# Antibody variants against the UPF0235 protein E3J93_05875

The surface covered by this antibody Fv brings together three parts of its target, the UPF0235 protein E3J93_05875 from Chloroflexota. A loop bearing two arginines leads into a short strand, a central helix offers an aspartate beside hydrophobic side chains, and the C-terminal helix presents a mixed polar and nonpolar face just before the closing leucine. Every structure and every effect on binding described here was predicted by computation, and none was measured.

Target sequence: MNTGMVIEKIKIWVQVHPNARRNEVQGEKDGIWQLKIAAPPVRGRANQELINFLSDVLQVSKSNLAIEKGLSRRRKLIDIRGLAQEQVKARFNDIIRQQL

Starting antibody: VH: EVQLVESGGGLVQPGGSLRLSCAASGFTFSYVTMNWVRQAPGKGLEWVGVIGFRPSPYTTHYAESVKGRFTISRDDSKNSLYLQMNSLKTEDTAVYYCARNGYGLGEPPDSPGYRAPWGQGTTVTVSS VL: DIVMTQTPLSLSVTPGQPASISCKSSQSLRFNPDFTVLNWVLQKPGQSPQRLIYEVSKRDSGVPDRFSGSGSGTDFTLKISRVEAEDVGVYYCMQSLDDRTFGQGTKLEIK

Backbone model:
């Protein structure tokens, strides 16, 4: 069964803190989600782990995620297909609660 | 109802090994971070270690007193948490509890099903 | 490691009277503006531990409203407005900001 539903594409700003002990959502600061990523910032490893983390947390396939800006910077603009802004915020808060 | 049931405790000699298990039910185990906590006879609670779930990803951290000797693992397909204890010392004698974090992914914070339940514990005695 | 220090380590309380337990952490337990990660756990005699309070002041389901938590940063308090016989046991504060650490415990007895 295919519903044929297409949810609007949205964008979020994230600040990546690499070399973390584990992947974490730290919260939102000035409209920018603060994320710890358990990977070094070399050879695209942090970017790959960021996408893996976002796919798991947001429960969307990796093909629905892209780094639009900031491939070589800690501040990144992320394209997300299949979720509304409110859903992204809700799922990040669920991860924060799990961390506690 | 949420349940955690520890098993595998027993009497072992110093230097020995033992594997503890924790069977989980009543919640989505794969969405939850899990902990081991112990309590020596007549003493307070001591955290032993933690294992995350997939997004973390499955990262482990241990108290200094057990690091290098204990290994936490999980099998989400069996709803089970494990503690492998090697090079046991008399100081490891305790009741061992498994405990989930208070929240799981997608759980409301005020739901009775997500409270940080503790199991009944399993007793490990390390003695000559 | 975040060190959790409880005072007093022992309380003897007449039924119906208030009780107060202090917990101090060696560093702030504020995770972000919305979350401070301090819990209170009770272990009744012969039982497994159970959580009473999470996020400083939020009571778990089924916990009577005579239990209240307060505090911020590094200083936290658990209060029982009117102690009942069923409240006996050992009370632990626990931080969950960085791994887990427990206070030493406060034994509550009825005199």
């Amino acid at each position: 069964m295919n519903t044929g539903m297409v949810i609007e594409k949205i964008k979020i700003w994230v600040q990546v803190h690499p070399n973390a002990r584990r992947n974490e959502v730290q919260g939102e600061k000035d409209g920018i989600w603060q994320l710890k990523i358990a990977a070094p910032p070399v050879r695209g490893r942090a970017n790959q782990e960021l996408i893996n983390f976002l796919s798991d947390v947001l429960q969307v396939s990796k093909s629905n995620l892209a780094i639009e800006k900031g491939l070589s910077r800690r501040r990144k603009l992320i394209d997300i297909r299949g979720l509304a802004q409110e859903q992204v915020k809700a799922r990040f808060n669920d991860i924060i609660r799990q961390q506690l | 109802e949420v349940q955690l049931v520890e098993s595998g405790g027993g009497l072992v000699q110093p230097g020995g090994s033992l594997r503890l298990s924790c069977a989980a039910s009543g919640f989505t185990f794969s969405y939850v971070t899990m902990n081991w906590v112990r309590q020596a006879p007549g003493k307070g609670l001591e955290w032993v270690g933690v294992i995350g779930f997939r997004p973390s990803p499955y990262t482990t951290h241990y108290a200094e007193s057990v690091k290098g000797r204990f290994t936490i693992s999980r099998d989400d397909s069996k709803n089970s948490l494990y503690l492998q204890m090697n090079s046991l010392k008399t100081e490891d004698t305790a009741v061992y509890y498994c405990a989930r974090n208070g929240y799981g992914l997608g759980e409301p914070p005020d739901s009775p099903g997500y409270r940080a339940p503790w199991g009944q514990g399993t007793t490990v005695t390390v003695s000559s | 490691d975040i060190v959790m220090t409880q005072t007093p380590l022992s309380l003897s309380v007449t039924p119906g009277q208030p009780a107060s337990i202090s917990c101090k952490s060696s560093q702030s337990l504020r995770f972000n503006p919305d979350f401070t990660v301090l819990n209170w756990v009770l272990q009744k005699p012969g039982q497994s531990p159970q959580r009473l309070i999470y996020e400083v002041s939020k009571r778990d389901s089924g916990v009577p409203d005579r239990f209240s938590g307060s505090g911020s940063g590094t200083d936290f308090t658990l209060k029982i407005s009117r102690v009942e016989a069923e409240d006996v046991g050992v009370y632990y504060c626990m931080q969950s900001l960085d791994d887990r650490t427990f206070g030493q415990g406060t034994k509550l007895e009825i005199k």

Numbering is sequential along each chain and follows no antibody convention. Antibody residues are marked heavy or light, and unmarked residues belong to the target. Each variant was made from the working design, the best at that point, and compared with it.

## 1. Heavy N101Y

Heavy Asn101 in CDR-H3, which hydrogen-bonded to the backbone of Gln98, became tyrosine. The variant ranked about level with the start and was not kept. The tyrosine only grazed Leu100, but heavy Thr33 picked up a bond to the Gln98 backbone and heavy His61 one to Arg22, which may have compensated.

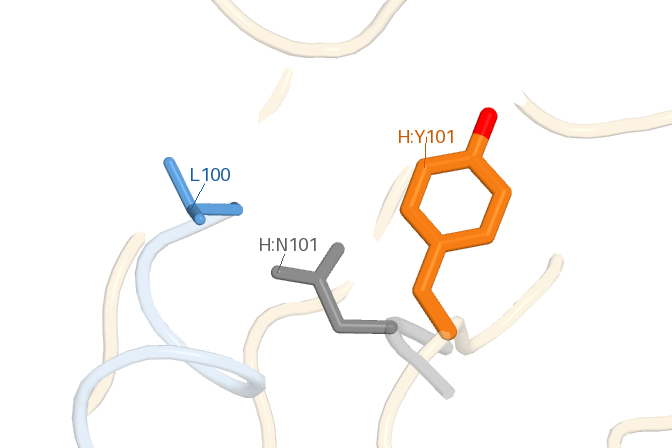
Heavy N101Y near target Leu100, with the old binder laid onto the new pose, the old side chain gray, the new one orange and the target blue. Only one of the repeated predictions is pictured each time, with dashes for its possible hydrogen bonds; the description keeps to bonds found in a majority of the models.

## 2. Heavy P109Y and light D98W

Heavy Pro109 in CDR-H3 had no consistent partner, while light Asp98 in CDR-L3 formed a salt bridge with Arg21. With tyrosine and tryptophan in their places, the antibody was predicted to bind more weakly. The tyrosine reached Arg97, but the tryptophan merely brushed Arg22, Glu24 and Lys36, and heavy His61 left Arg21. Losing the charge pair was the likely cost, though neither replacement was tested alone.

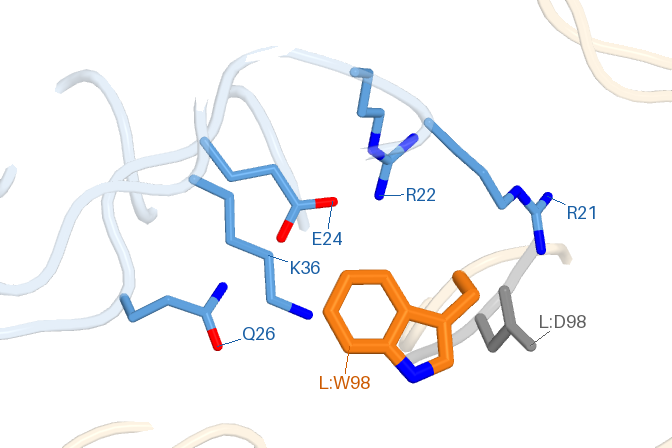
Light D98W with target Arg21, Arg22, Glu24 and Lys36.

## 3. Heavy Y31H, P55V and G104A

Of the three residues replaced, heavy Pro55 in CDR-H2 was the most engaged, lying against target Phe53 and Asp56 with its backbone bonded to Asn23. Heavy Tyr31 skimmed Gln59 and Gln98, and heavy Gly104 skimmed Gln98. This variant ranked higher and became the working design.

Valine kept the proline's contacts and added Val57 and Ile95, while light Glu55 settled against Arg97. The histidine and alanine stayed peripheral. Broader hydrophobic contact may have helped, but the credit could not be divided among the replacements.

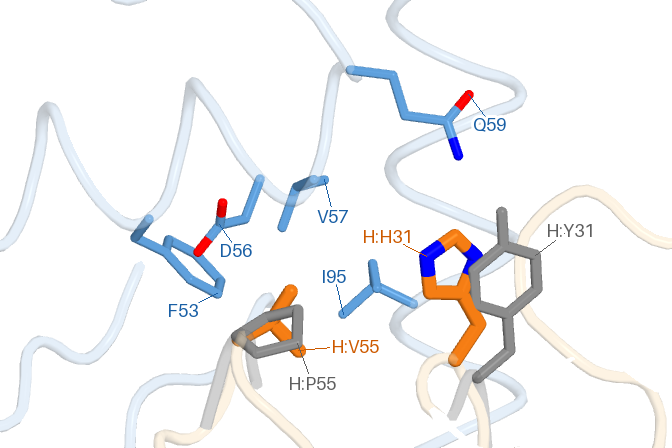
Heavy P55V and Y31H with target Phe53, Asp56, Val57, Gln59 and Ile95.

## 4. Heavy A104V

The new heavy Ala104, in glancing contact with Gln98, was enlarged to valine. Predicted binding hardly moved, so alanine stayed. Valine was just as peripheral, suggesting that the extra bulk had little to fill.

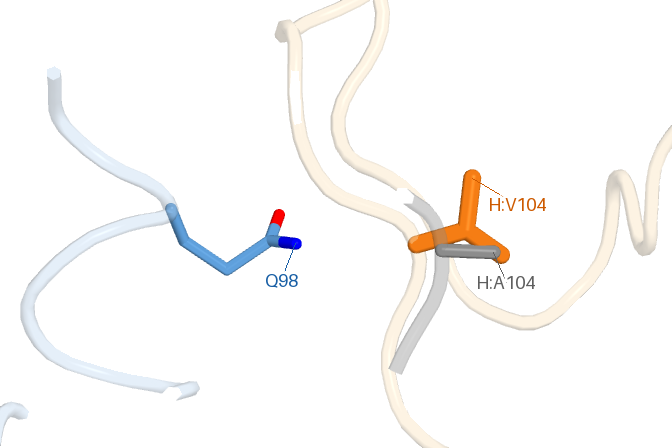
Heavy A104V beside target Gln98.

## 5. Light F35Y

This replacement added a hydroxyl to light Phe35 in CDR-L1, which rested against Asn93, Ile96, Arg97 and Leu100. The ranking was essentially unchanged, and phenylalanine was retained. Tyrosine held only Ile96 and Leu100, and light Glu55 lost its salt bridge with Arg97, so the lost contacts were probably of modest value.

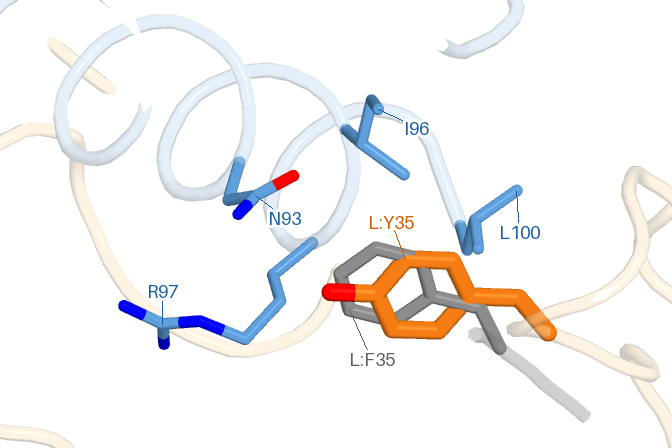
Light F35Y with target Asn93, Ile96, Arg97 and Leu100.

## 6. Heavy L105Y

Heavy Leu105 in CDR-H3 lay against Ile95 and was exchanged for tyrosine. The variant ranked lower. Tyrosine kept Ile95, reached Val57 and Gln59, and bonded to the Val57 backbone, but heavy Thr33 and heavy Tyr103 both lost their backbone hydrogen bonds to Gln98. The larger ring seems to have gained its contacts at the expense of more useful ones nearby.

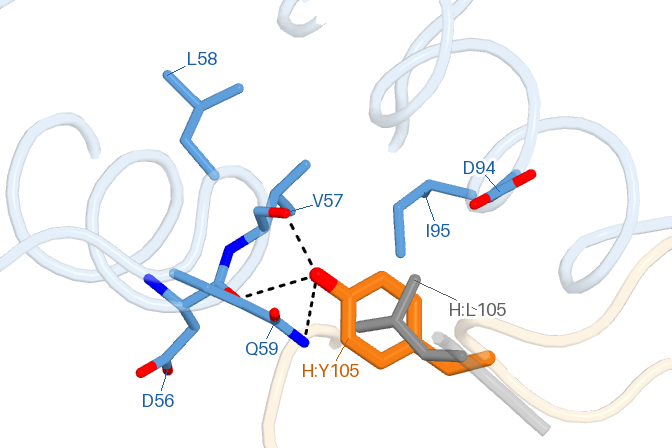
Heavy L105Y with target Val57, Gln59, Asp94 and Ile95.

## 7. Heavy T59I and light F31M

Isoleucine replaced heavy Thr59 in CDR-H2, which touched Arg22, and methionine replaced light Phe31 in CDR-L1, which covered Gln26, Ile96 and Leu100. The pair ranked far lower. The complex could not be modelled reliably, leaving no contacts to explain the drop or assign it to either replacement.

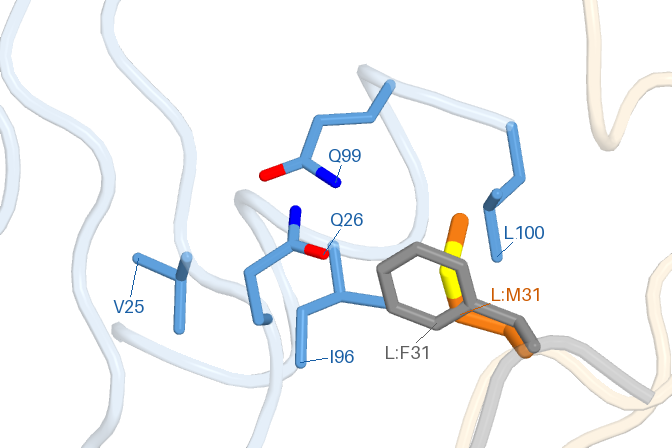
Light F31M laid onto the earlier design's pose, with target Gln26, Ile96 and Leu100.

## 8. Heavy F53H and R54G

In CDR-H2, heavy Phe53 leaned on Gln98 and heavy Arg54 formed a salt bridge with Asp56. Changed to histidine and glycine, they gave an antibody predicted to bind far more weakly. No trustworthy arrangement of the complex emerged. Losing the hydrophobic ring, the charge pair or both could have been responsible.

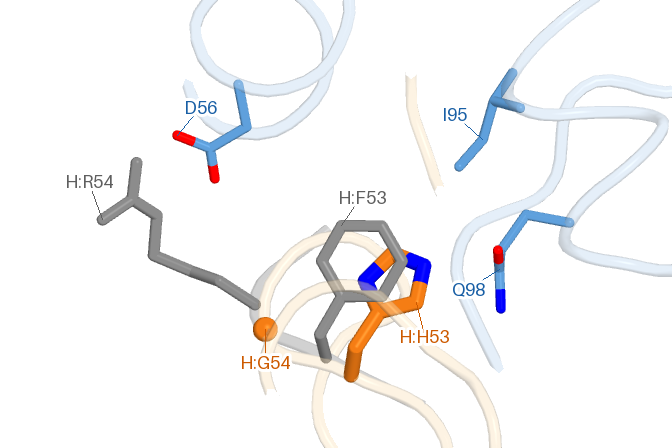
Heavy F53H and R54G with target Asp56, Ile95 and Gln98.

## 9. Heavy F53H

Here heavy Phe53, against Gln98, became histidine while heavy Arg54 stayed. This variant also ranked far lower, again without a dependable model of the complex. Histidine alone was thus enough for a large drop, perhaps because the site needs a larger, nonpolar ring. The value of the arginine remained unresolved.

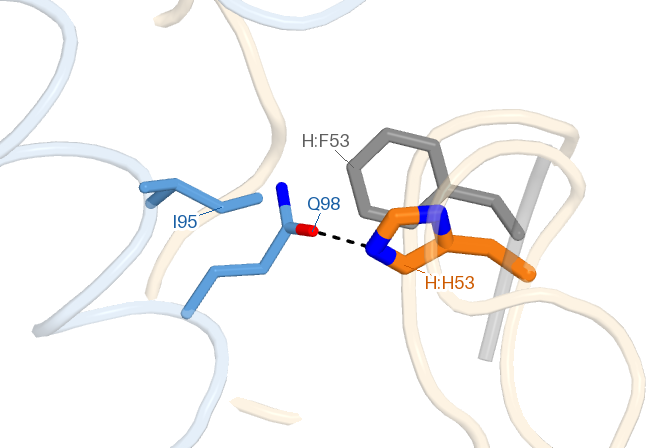
Heavy F53H with target Ile95 and Gln98.

## 10. Heavy T59Q

Glutamine was substituted for heavy Thr59 beside Arg22. Predicted binding weakened. The glutamine still touched Arg22, so the contacts did not explain the loss.

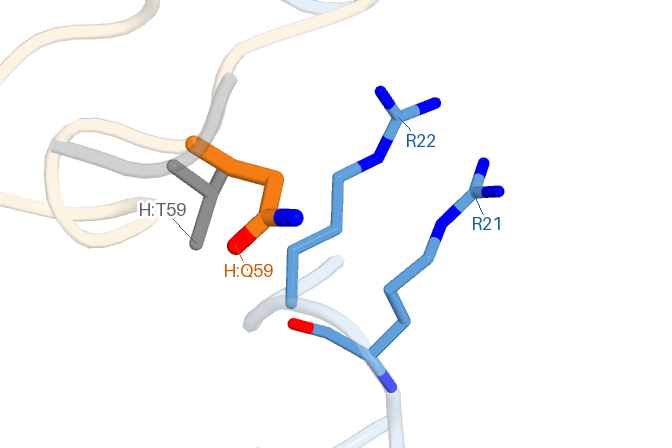
Heavy T59Q with target Arg21 and Arg22.

## 11. Heavy Y103S

Heavy Tyr103 in CDR-H3, whose backbone bonded to Gln98, was cut down to serine. The variant ranked about the same and was set aside. Serine made only faint contact with Gln98, while heavy Pro109 came against Arg97. The ring apparently contributed little in this working design.

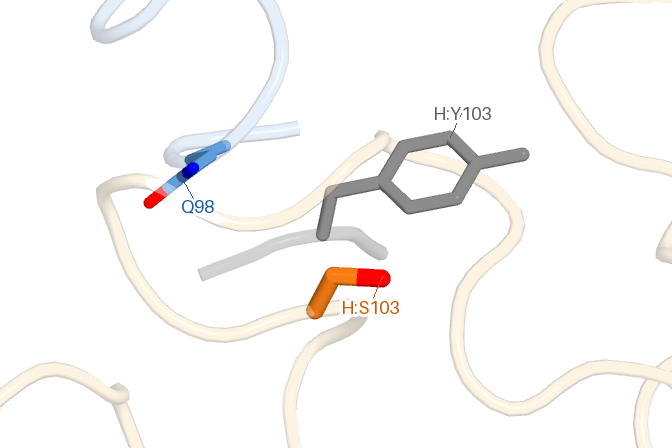
Heavy Y103S beside target Gln98.

## 12. Light V37A

Light Val37 in CDR-L1 touched the terminal Leu100 and was shortened to alanine. The antibody was predicted to bind more tightly, and this became the working design. Alanine still touched Leu100, and no new contact accounted for the gain. One possibility is that the smaller side chain relieved crowding around the leucine.

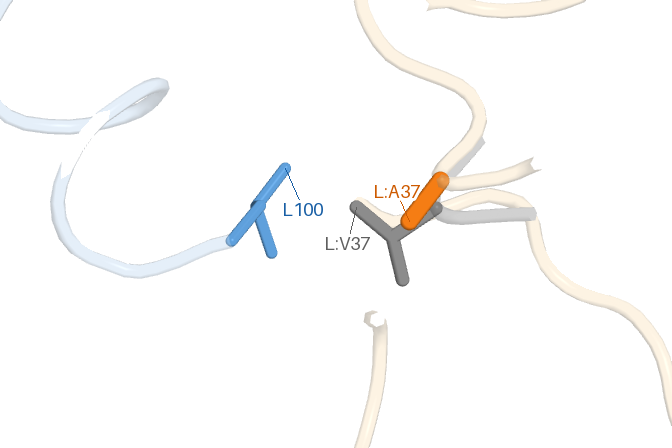
Light V37A beside target Leu100.

## 13. Light F31Y

Tyrosine took the place of light Phe31 over Gln26, Ile96 and Leu100. The ranking held steady, and the working design did not change. The ring kept those contacts and added hydrogen bonds to Glu24, Gln99 and the Val25 backbone. Such bonds may do little more than repay the cost of removing water from polar groups.

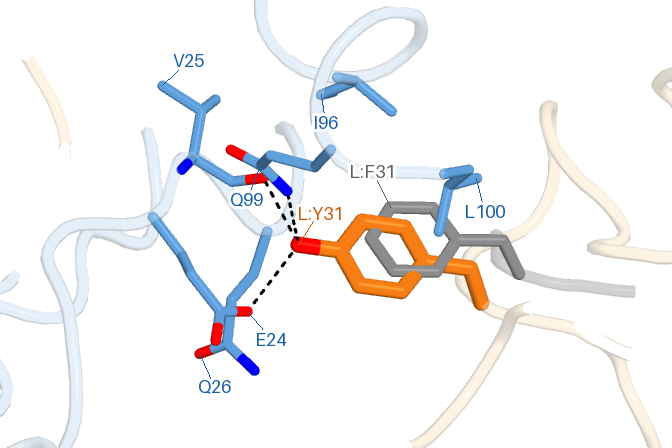
Light F31Y with target Glu24, Val25, Gln26, Ile96, Gln99 and Leu100.

## 14. Heavy T59S and light F31I

Heavy Thr59, next to Arg22, became serine, and light Phe31, over Gln26, Ile96 and Leu100, became isoleucine. Together they ranked lower. Serine kept Arg22, but isoleucine no longer reached Ile96. Heavy Val55 also lost Ile95, light Ala37 lost Leu100, and heavy Thr33 lost its backbone bond to Gln98. A looser hold on the target's C-terminal end was a plausible cause, though either replacement could have contributed.

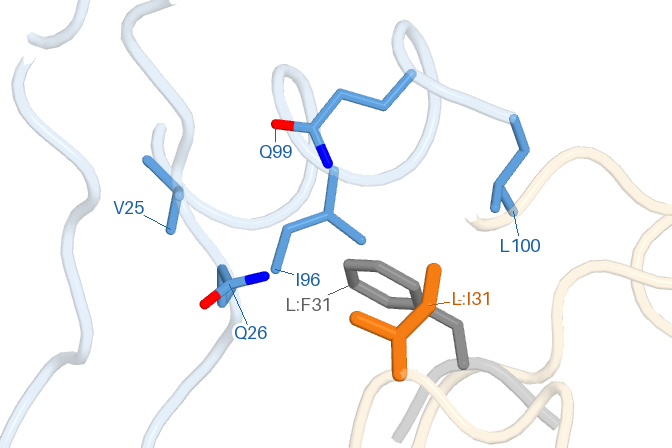
Light F31I with target Gln26, Ile96 and Leu100.

## 15. Heavy V55P and light E55Y

Heavy Val55, in contact with target Phe53, Asp56, Val57 and Ile95, returned to proline. Light Glu55 in CDR-L2, salt-bridged to Arg97, became tyrosine. Tighter binding was predicted, and both replacements were carried forward.

Proline kept the backbone bond to Asn23 but gave up Val57 and Ile95, while the new tyrosine joined the residues around Leu100. Heavy Phe53 gained Ile95, and heavy Tyr103 traded its backbone bond to Gln98 for packing and a hydrogen bond with Asp94. Better enclosure of Leu100 may have helped, but neither replacement was isolated. The valine's extra contacts were evidently dispensable in this combination.

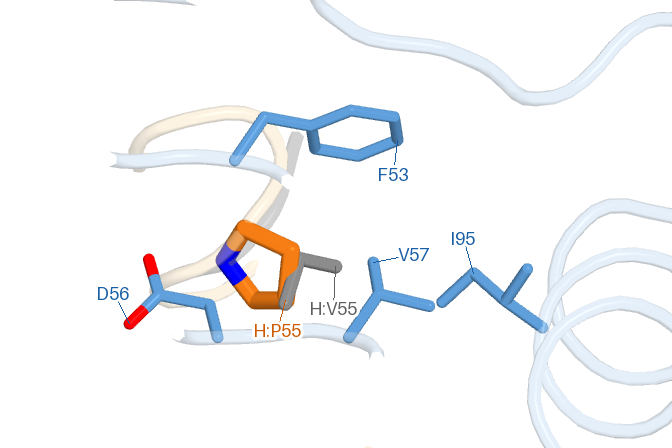
Heavy V55P with target Phe53, Asp56, Val57 and Ile95.

## 16. Heavy T33I

Heavy Thr33 in CDR-H1 hydrogen-bonded to Gln98 through both backbone and side chain. With isoleucine there, the variant ranked far lower. The backbone bond survived, but the side-chain bond gave way to simple packing, and heavy Phe53 and heavy Tyr103 both lost contact with Gln98. The bulkier, nonpolar residue probably spoiled the fit around the glutamine as well as removing its partner.

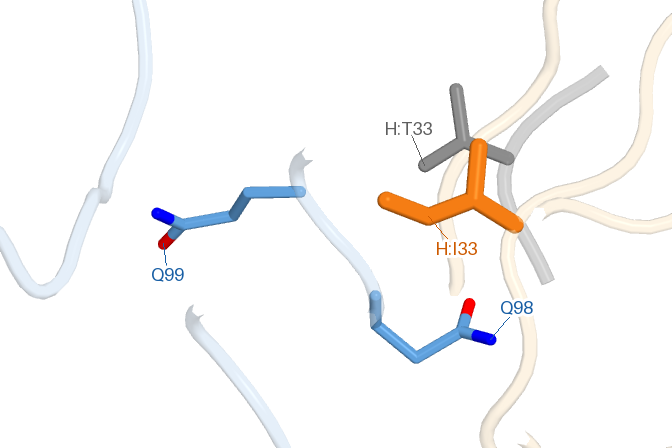
Heavy T33I with target Gln98 and Gln99.

## 17. Heavy Y103P

Proline replaced heavy Tyr103, which by now bonded to Asp94 and lay along Asp94, Arg97 and Gln98. The result was predicted to bind more weakly. Proline touched Arg97 and made a backbone bond to Gln98, but it missed Asp94, and heavy Thr33 lost its side-chain bond to Gln98. Since serine had been tolerated earlier, the cost may have come from proline's rigidity or from the ring's newly acquired role.

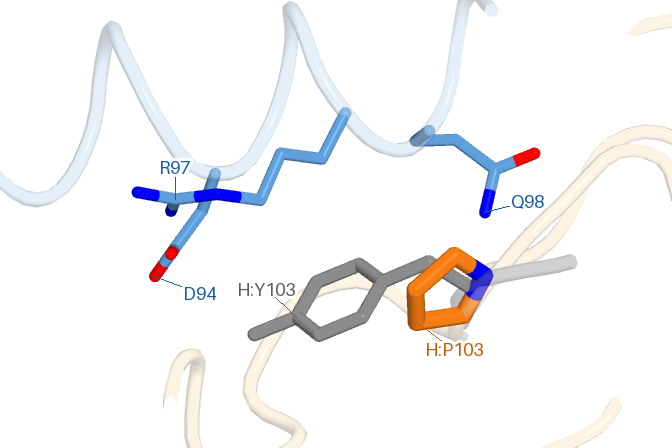
Heavy Y103P with target Asp94, Arg97 and Gln98.

## 18. Light F31R

Light Phe31, still covering Gln26, Ile96 and Leu100, was changed to arginine. The variant ranked alongside the working design and was not adopted. Arginine kept Gln26 and Leu100 and bonded to Gln99 and the backbones of Val25 and Gln26, which plausibly offset the loss of Ile96.

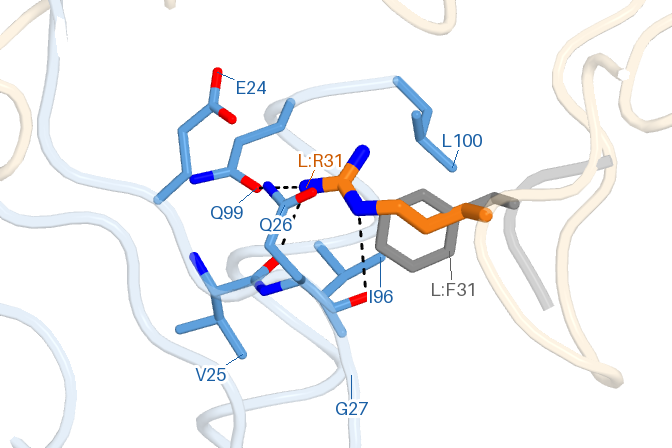
Light F31R with target Val25, Gln26, Ile96, Gln99 and Leu100.

## The best design and what the target favors

Variant 15 was the best overall, ranking far higher than the start with a confidently predicted interface. Its net replacements were heavy Y31H and G104A and light V37A and E55Y.

Final antibody: VH: EVQLVESGGGLVQPGGSLRLSCAASGFTFSHVTMNWVRQAPGKGLEWVGVIGFRPSPYTTHYAESVKGRFTISRDDSKNSLYLQMNSLKTEDTAVYYCARNGYALGEPPDSPGYRAPWGQGTTVTVSS VL: DIVMTQTPLSLSVTPGQPASISCKSSQSLRFNPDFTALNWVLQKPGQSPQRLIYYVSKRDSGVPDRFSGSGSGTDFTLKISRVEAEDVGVYYCMQSLDDRTFGQGTKLEIK

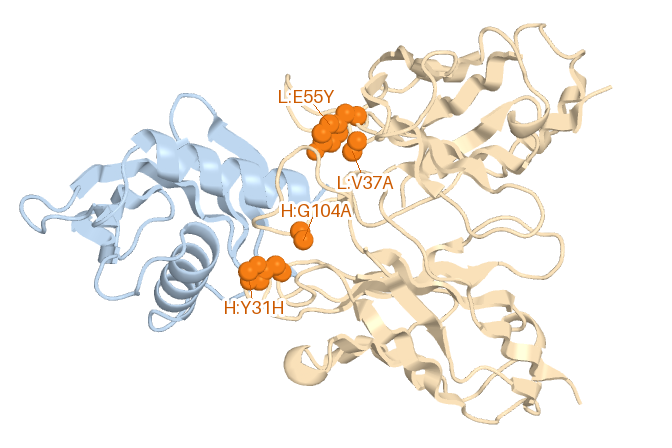
The whole final complex, with the target pale blue, the antibody pale orange and side chains that differ from the start as orange spheres.

The predictions favored a close fit around the target's C-terminal end. Gln98 was best served by a small hydrogen-bonding residue, heavy Thr33, together with a nonpolar ring, heavy Phe53, that also covered Ile95. Heavy Leu105 and heavy Tyr103 extended the contact along that helix. Leu100 was best surrounded by aromatic residues at light 31, 35 and 55, with a small alanine at light 37, although light 31 also accepted arginine.

At the edges, the favored design matched charges, with light Asp98 and light Asp99 facing Arg21 and Arg22, and heavy Arg54 facing Asp56. The CDR-H2 backbone bonded to Asn23, and every variant that replaced heavy Thr59 ranked lower.

The predictions argued against isoleucine at heavy 33, histidine at heavy 53, proline at heavy 103 and tyrosine at heavy 105, and less certainly against removing the acid at light 98. Added contacts did not reliably improve predicted binding, and preserving the fit around Gln98 appeared to matter more.